Client: My target is dihydrodipicolinate reductase from Alphaproteobacteria: MRAILALVLSLALGNPAFAEGFAQITERDRFVSLIEGRDLTRFGITLNVTPDGRIKGRAFGRDVTGAWRWNGGYFCRDLYWGQMDLGPNCQAVRVQGSTLRFISDQGQGQFADLQLR

My starting nanobody is: EVQLVESGGGVVQPGGSLRLSCAASGFLSDKDGLYWYRQAAGIERELIASIFGEDFTFYVKSVKGRFTISRDNSENTMYLQMNSLRAEDTGLYYCAKSKFPSDDEDYEVDEDNFYWGQGTLVTVSS

Here is the predicted structure of the unmutated complex.
């Protein structure tokens, strides 16, 4: 009798197309070409990330302010939500169509998806 | 009208953990902004964590990495998991919910328009 590893109905391992649909942005100029002249939006959030290294906008009823730089292939930023200091973070950025995915802790953390508009 | 009731406070040694709960009498939805504040003696109440939607969160720098806010809409409850507690975390902890949807373009955060719990005390002492 041969032991065969049974596949569970939760084919999370079998849905690589969702995970592989995003391409990582490693070059500053590519990132700038996507965000220049556009806002990043999602439910409750509108942000403007400018080529000169500024972040501004609104999220859930408070102003967002901050700064960013591209460092080692990552989007590294400081942010305030109103008066709350959110602390620094460097994020991996991925793109699919008009969606940018920002993955905290250099791609090791949680992510947020924002639409280019 | 929504009533909020905190529980889970207590006395804990430095480095310890507590989990606070906030039970809502009404229905919670992903459009509700949910908040934890804390107030040390003689100091104004400060916002320390908030959650919007299922998992979009904000933390003040002093608790980031140690505290985790979460929600369970099916139980109409939000939580604050507090790890690596320090003496300066001692205080009265309040949960709050905005009266208006937090995703409206005209929405402004106005604490006078929150539902507030009555608070649960956390004491961190050796």
């Amino acid at each position: 009798m041969r032991a065969i590893l049974a596949l569970v109905l939760s084919l999370a391992l079998g849905n690589p197309a969702f995970a592989e649909g995003f391409a990582q942005i490693t070059e500053r100029d590519r990132f700038v070409s996507l965000i220049e002249g556009r806002d990043l939006t999602r439910f409750g959030i509108t942000l403007n990330v400018t080529p000169d290294g500024r972040i501004k906008g609104r999220a859930f009823g408070r102003d967002v302010t901050g700064a960013w730089r591209w460092n080692g292939g990552y989007f590294c930023r400081d942010l305030y939500w109103g008066q709350m200091d959110l602390g620094p973070n460097c994020q991996a950025v991925r793109v699919q169509g008009s969606t940018l995915r920002f993955i905290s802790d250099q791609g090791q953390g949680q992510f947020a998806d924002l639409q280019l508009r | 009208e929504v009533q909020l009731v905190e529980s889970g406070g207590g006395v804990v040694q430095p480095g310890g953990s507590l989990r606070l709960s906030c039970a809502a009498s009404g229905f919670l939805s992903d459009k509700d902004g949910l908040y934890w504040y804390r107030q040390a003696a003689g100091i104004e109440r400060e916002l320390i964590a908030s959650i919007f939607g299922e998992d979009f969160t904000f933390y003040v720098k002093s608790v980031k990495g140690r505290f985790t806010i979460s929600r369970d809409n099916s139980e109409n409850t939000m939580y604050l998991q507090m790890n690596s507690l320090r003496a300066e975390d001692t205080g009265l902890y309040y949960c709050a919910k905005s009266k208006f949807p937090s995703d409206d373009e005209d929405y402004e955060v106005d604490e006078d328009n929150f539902y507030w719990g009555q608070g649960t005390l956390v004491t961190v002492s050796s």

Where do they meet?

Consultant: All structures and binding effects here are predicted, not measured. In the binder's CDR2, S50, F52, F56 and F58 cover a hydrophobic patch formed by target I45, F60, W81 and L86. In CDR3, E108 forms a salt bridge with target R58, and V109 makes a backbone hydrogen bond with target G61. Framework L47 and V60 rest on target M84, while K61 pairs with target D85.

Client: Binder Y35 grazes target W81, and S50 sits against it. If the design acquires Y35H+S50H, which way would binding move?

Consultant: Sharply downward, most likely. No reliable pose emerges. Two polar imidazoles may suit that tryptophan poorly, though their effects can't be separated.

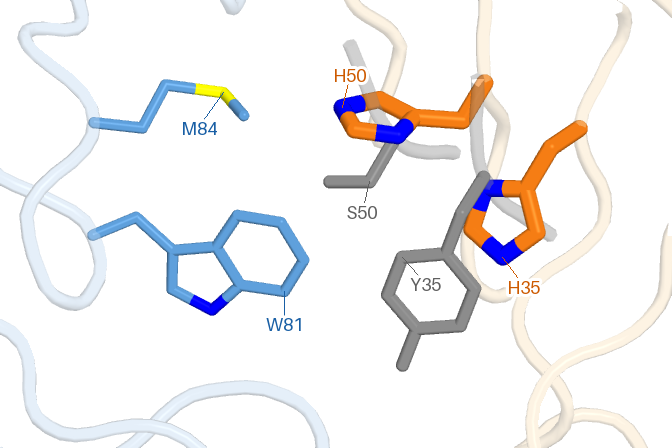
Y35H+S50H near target W81 and M84, with old side chains gray, new ones orange and target residues blue. Here and below, any dashes link polar atoms that lie close in one sampled model; the discussion ignores those that don't recur across predictions.

Client: Binder F58 contacts target F60, W81 and L86, while Y59 skims the target's M84–L86 loop. Does F58W+Y59I reduce binding?

Consultant: No, predicted binding holds. The binder shifts, W58 moves to target M84, and I59 makes no lasting contact. Gains elsewhere, including a salt bridge from D55 to target R42, may offset the lost packing.

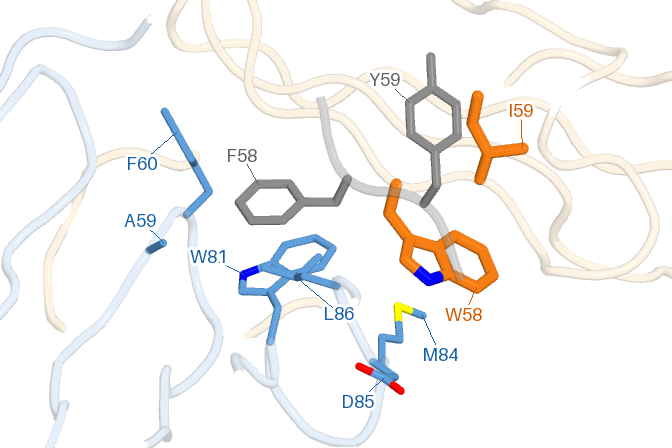
F58W+Y59I with target F60, W81, M84 and L86.

Client: Binder F52 lies against target F60 and W81, and S102 brushes target F60 and G61. Should I prioritize F52E+S102F?

Consultant: No, computed binding falls steeply, with no dependable pose. Burying a carboxylate against aromatic rings is a plausible cost, but F102 could contribute.

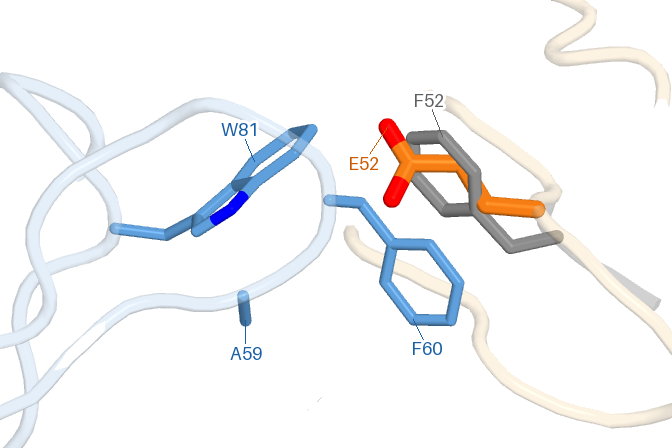
F52E overlaid on the earlier pose, with target A59, F60 and W81.

Client: Binder K31 has no stable contact, and S50 touches target W81. Which direction does affinity move with K31R+S50N?

Consultant: It is predicted to stay put, so the start remains the current lead. The pose shifts, but R31 stays free and N50 still meets target W81, suggesting that a modest polar residue fits there.

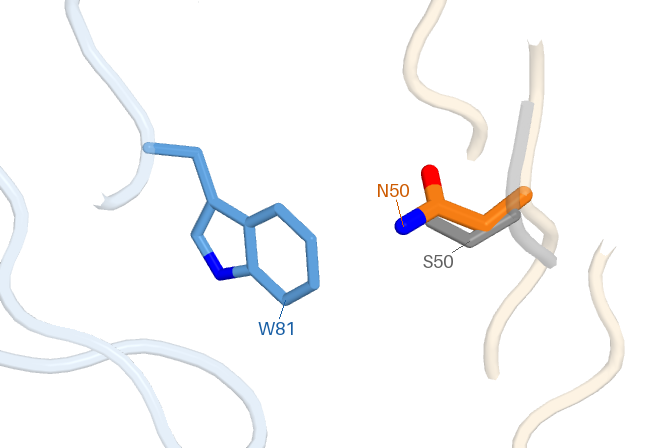
S50N beside target W81.

Client: Binder F56 rests on target I45 and F60, while S102 only grazes the site. Is F56I+S102V an upgrade?

Consultant: Yes, a large predicted upgrade, and it becomes the current lead. In a shifted pose, I56 meets target R42 and F60, and V102 also settles against F60. Compact, branched hydrophobes may fit around that ring better, though neither substitution earns the credit alone.

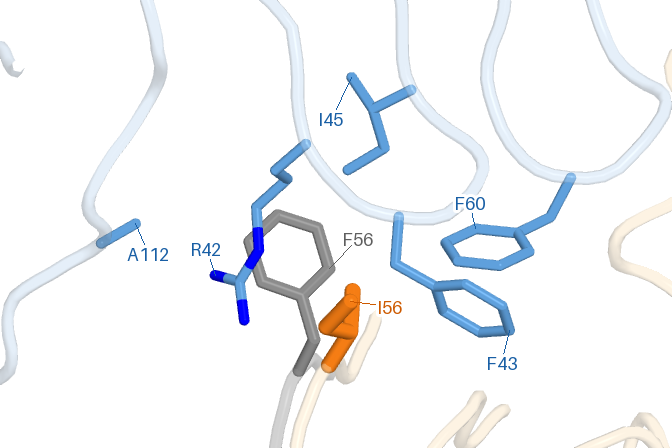
F56I with target R42, F43, I45 and F60.

Client: Binder S50 and F52 both touch target W81, and F52 also meets target F60. If the current lead acquires S50R+F52R, where would binding go?

Consultant: Far downward, by prediction. No convincing complex forms, perhaps because two long cations are costly to bury in a hydrophobic patch.

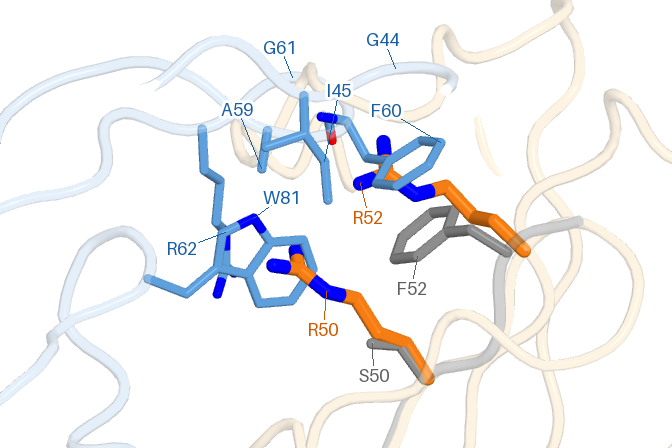
S50R+F52R overlaid on the earlier pose, with target F60, R62 and W81.

Client: Binder F58 spans target F60, W81 and L86, with Y59 at the fringe. Does F58Y+Y59R reduce binding?

Consultant: Yes, modelled binding drops greatly. Y58 loses target F60, while R59 stays peripheral. The added hydroxyl may be awkward among nonpolar groups, although so small a contact change hardly explains the whole drop.

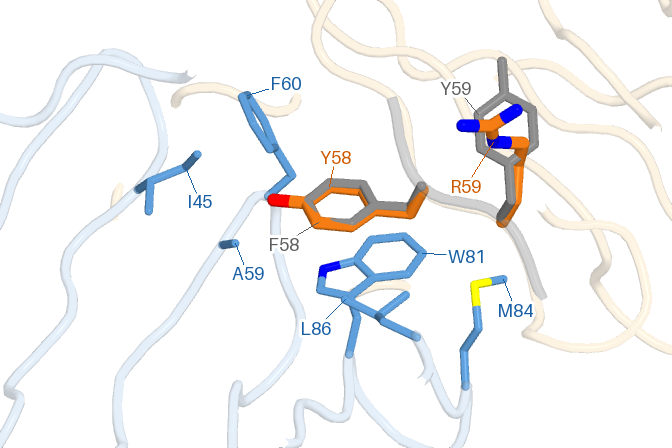
F58Y+Y59R with target F60, W81, M84 and L86.

Client: Binder F58 and V102 both lean on target F60. Should I prioritize F58Y+V102M?

Consultant: No, expected binding falls heavily, and the pose is unresolved. A second poor variant with Y58 casts suspicion on the tyrosine, without clearing the longer methionine.

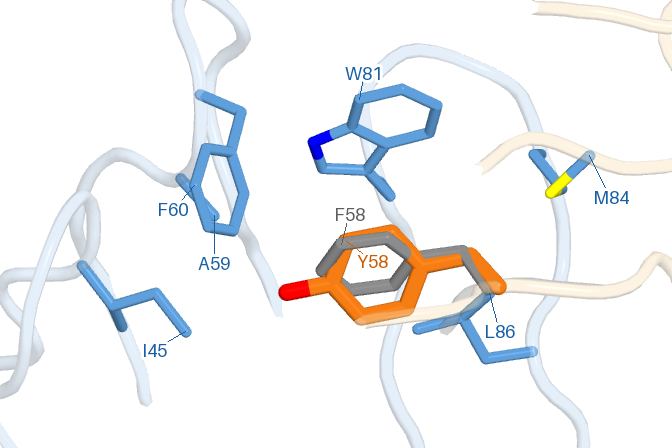
F58Y with target F60, W81 and L86.

Client: Binder F58 sits in the hydrophobic patch, and E108 pairs with target R58. Which way does affinity move with F58W+E108N?

Consultant: Downward, as computed. W58 keeps the patch and adds target A59, but N108 offers target R58 only a hydrogen bond. Losing the charge pair may matter, as may K61's lost backbone bond to target D85.

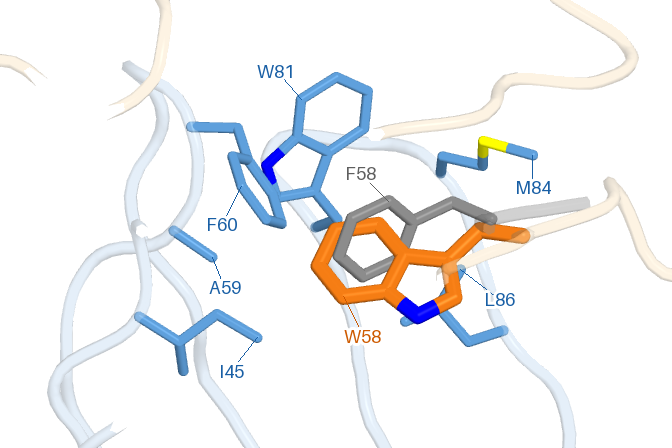
F58W with target A59, F60, W81 and L86.

Client: Binder S50 touches target W81, and Y59 brushes the target's M84–L86 loop. Is S50F+Y59M an upgrade?

Consultant: No, a predicted downgrade. F50 reaches target F60 and W81, but binder F52 loses W81, and M59 remains marginal. The new ring may compete with its neighbour for the same surface.

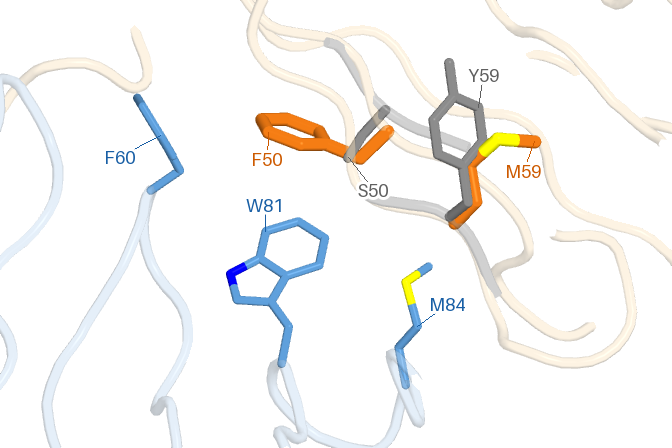
S50F+Y59M with target F60, W81 and M84.

Client: Binder I56 contacts target R42 and F60, and F58 covers the adjoining patch. Suppose the current lead takes I56V+F58D: where would binding head?

Consultant: Steeply downward, in the model, with no trustworthy pose. Aspartate puts a charge where a ring met hydrophobes, probably a greater cost than shortening I56.

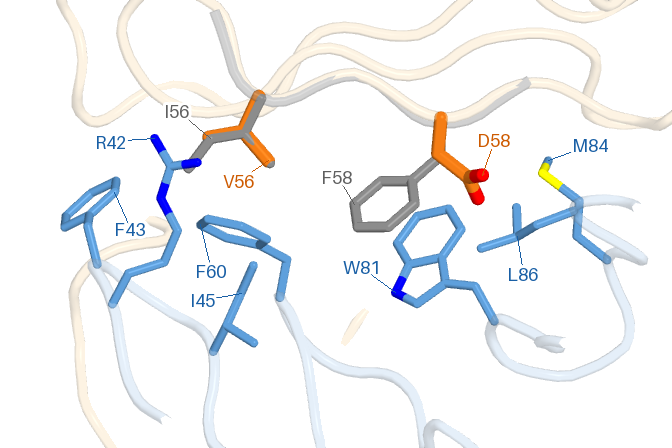
I56V+F58D overlaid on the earlier pose, with target R42, F60, W81 and L86.

Client: Binder S50 adjoins target W81, and D103 lies on target F43. Does S50W+D103I reduce binding?

Consultant: Yes, the predicted loss is large. Tryptophan may overcrowd the serine's space, but without a credible pose there are no contacts to confirm that.

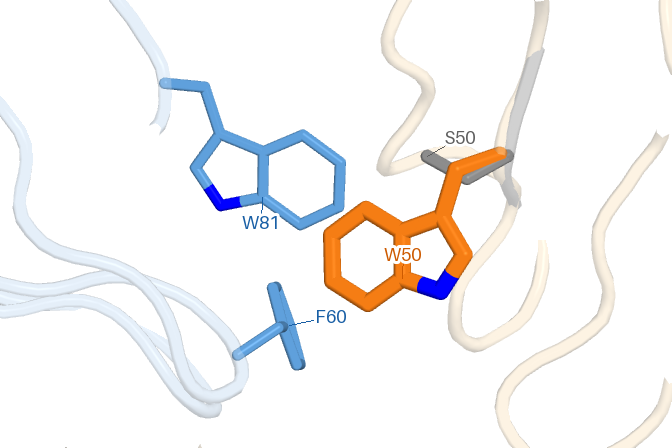
S50W overlaid on the earlier pose, with target F60 and W81.

Client: With binder S50 on target W81, and I56 on target R42 and F60, should I prioritize S50V+I56W?

Consultant: No, computed binding falls a long way. V50 keeps target W81 and W56 adds target I45 and A112, yet F58 loses target F60 and K61 loses its backbone bond. Extra bulk seems to gain local contact at the expense of the wider fit.

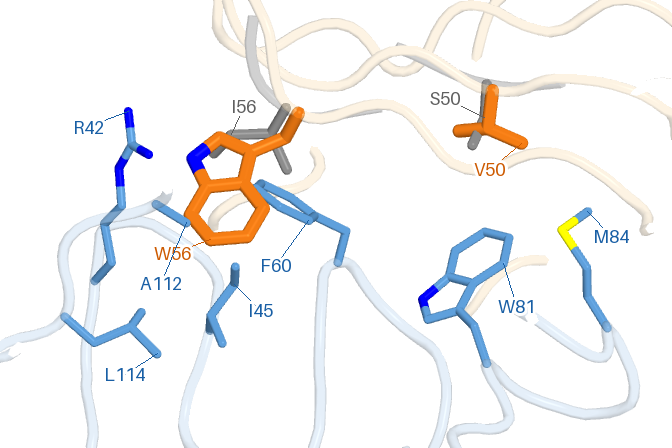
S50V+I56W with target R42, I45, F60, W81 and A112.

Client: Binder I56 and F58 share target F60. Which direction does affinity take with I56W+F58V?

Consultant: Downward, the prediction says. W56 spreads over target I45, A59, F60 and W81, while V58 meets target W81, M84 and L86. Binder L47 and S50 both lose W81, so relocating the aromatic bulk apparently unsettles nearby packing.

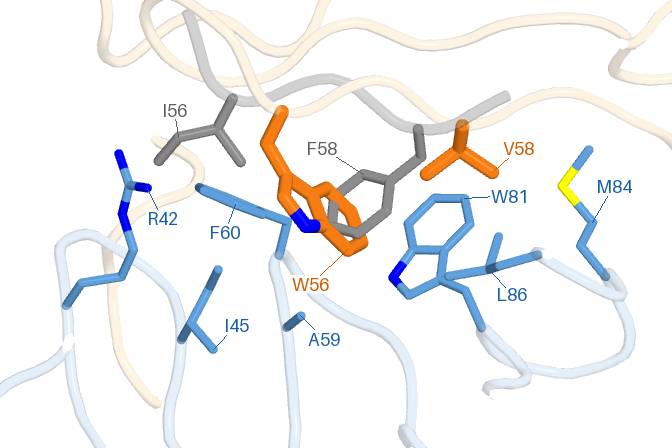
I56W+F58V with target I45, F60, W81 and L86.

Client: Binder Y107 lies against target F60 and G61. V109 bonds to that glycine's backbone and touches target R62 and W81. Is Y107Q+V109F an upgrade?

Consultant: Yes, a predicted upgrade, and it becomes the current lead. Q107 only brushes target R58 and G61, while F109 keeps the valine's partners and backbone bond. Its ring may fill that space better, though the two substitutions aren't tested separately.

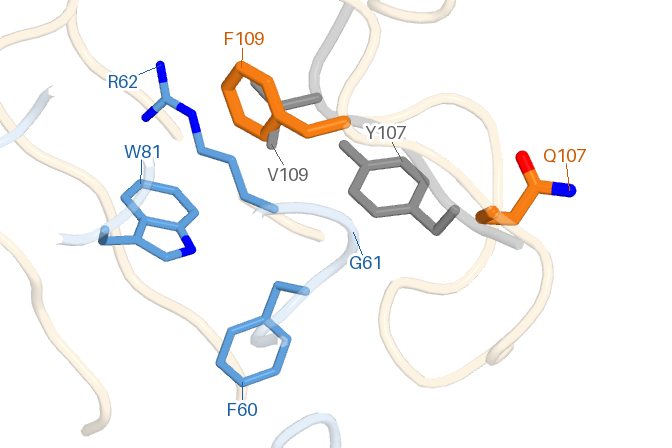
Y107Q+V109F with target F60, G61, R62 and W81.

Client: Binder F52 contacts target F60 and W81, and D103 contacts target F43. If the current lead gains F52Q+D103V, how would binding move?

Consultant: Upward, by prediction, making this variant the current lead. Q52 keeps target F60, V103 meets both target F43 and F60, and K61's backbone bond to target D85 returns. Valine plausibly suits those rings better than a charge does, while neutral glutamine appears tolerated.

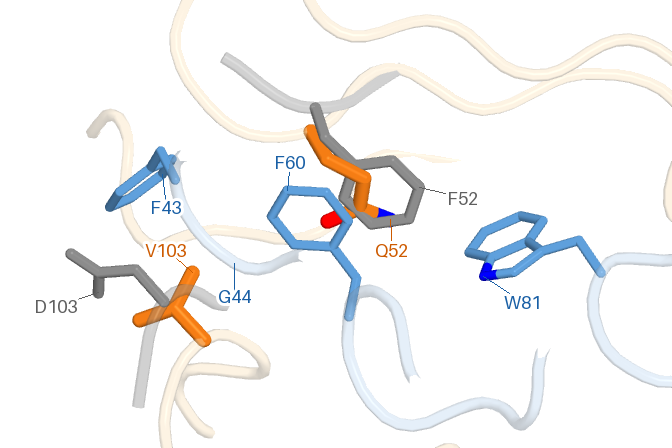
F52Q+D103V with target F43, F60 and W81.

Client: Binder D55 has no persistent contact, and V102 rests on target F60. Does D55K+V102F reduce binding?

Consultant: Yes, it reduces predicted binding. K55 stays unengaged, while F102 adds target F43 and G44 in a shifted pose. Despite a new salt bridge from D104 to target R58, V103 loses its packing and F109 its backbone bond, suggesting that the larger ring displaces CDR3.

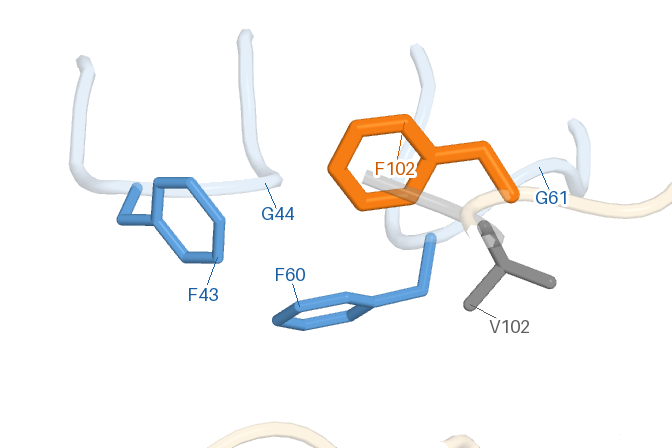
V102F with target F43, G44, F60 and G61.

Client: Binder Q52 touches target F60, and F58 spans target F60, W81 and L86. Should I prioritize Q52M+F58Q?

Consultant: No, expected binding falls sharply. M52 adds target W81, but Q58 loses target F60. A polar amide is probably a poor replacement for the ring there.

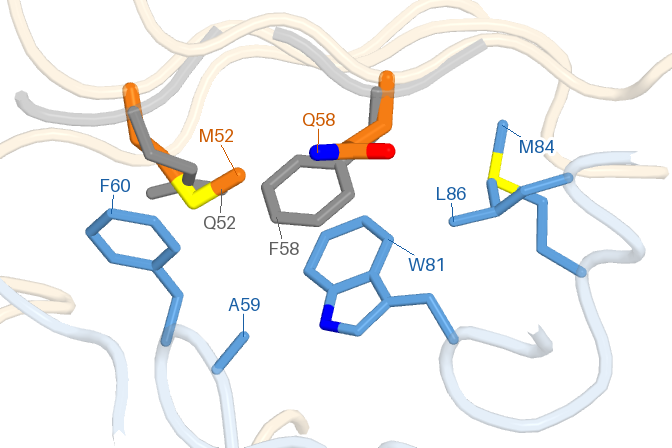
Q52M+F58Q with target F60, W81 and L86.

Client: Which design comes out best overall?

Consultant: The one carrying F56I+S102V, Y107Q+V109F and F52Q+D103V. It has a confidently modelled interface and is predicted to bind far better than the start: EVQLVESGGGVVQPGGSLRLSCAASGFLSDKDGLYWYRQAAGIERELIASIQGEDITFYVKSVKGRFTISRDNSENTMYLQMNSLRAEDTGLYYCAKSKFPVVDEDQEFDEDNFYWGQGTLVTVSS

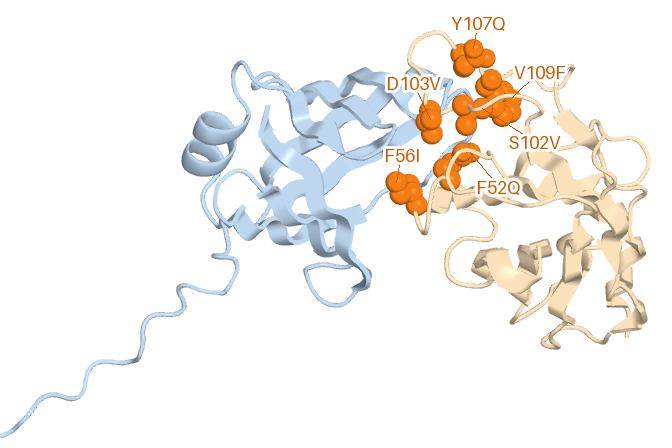
The final complex, with the target pale blue, the binder pale orange and side chains that differ from the start as orange spheres.

Client: What does this target want from a binder?

Consultant: The predictions favor close hydrophobic packing around target F60, W81 and F43, although paired substitutions make each preference an inference. On the binder, that means phenylalanine at 58, compact branched residues at 56, 102 and 103, and a small polar residue at 50. Position 52 accepts phenylalanine or neutral glutamine.

Around that core, they favor keeping binder E108 paired with target R58, K61 with target D85, and L47 and V60 on target M84. Binder F109 belongs along target G61 and R62, and with it in place, position 107 needs no ring.

They disfavor charges at binder 52 or 58, polar groups at 58, and extra bulk at 50, 56 or 102, where added contacts tend to cost neighbouring residues theirs.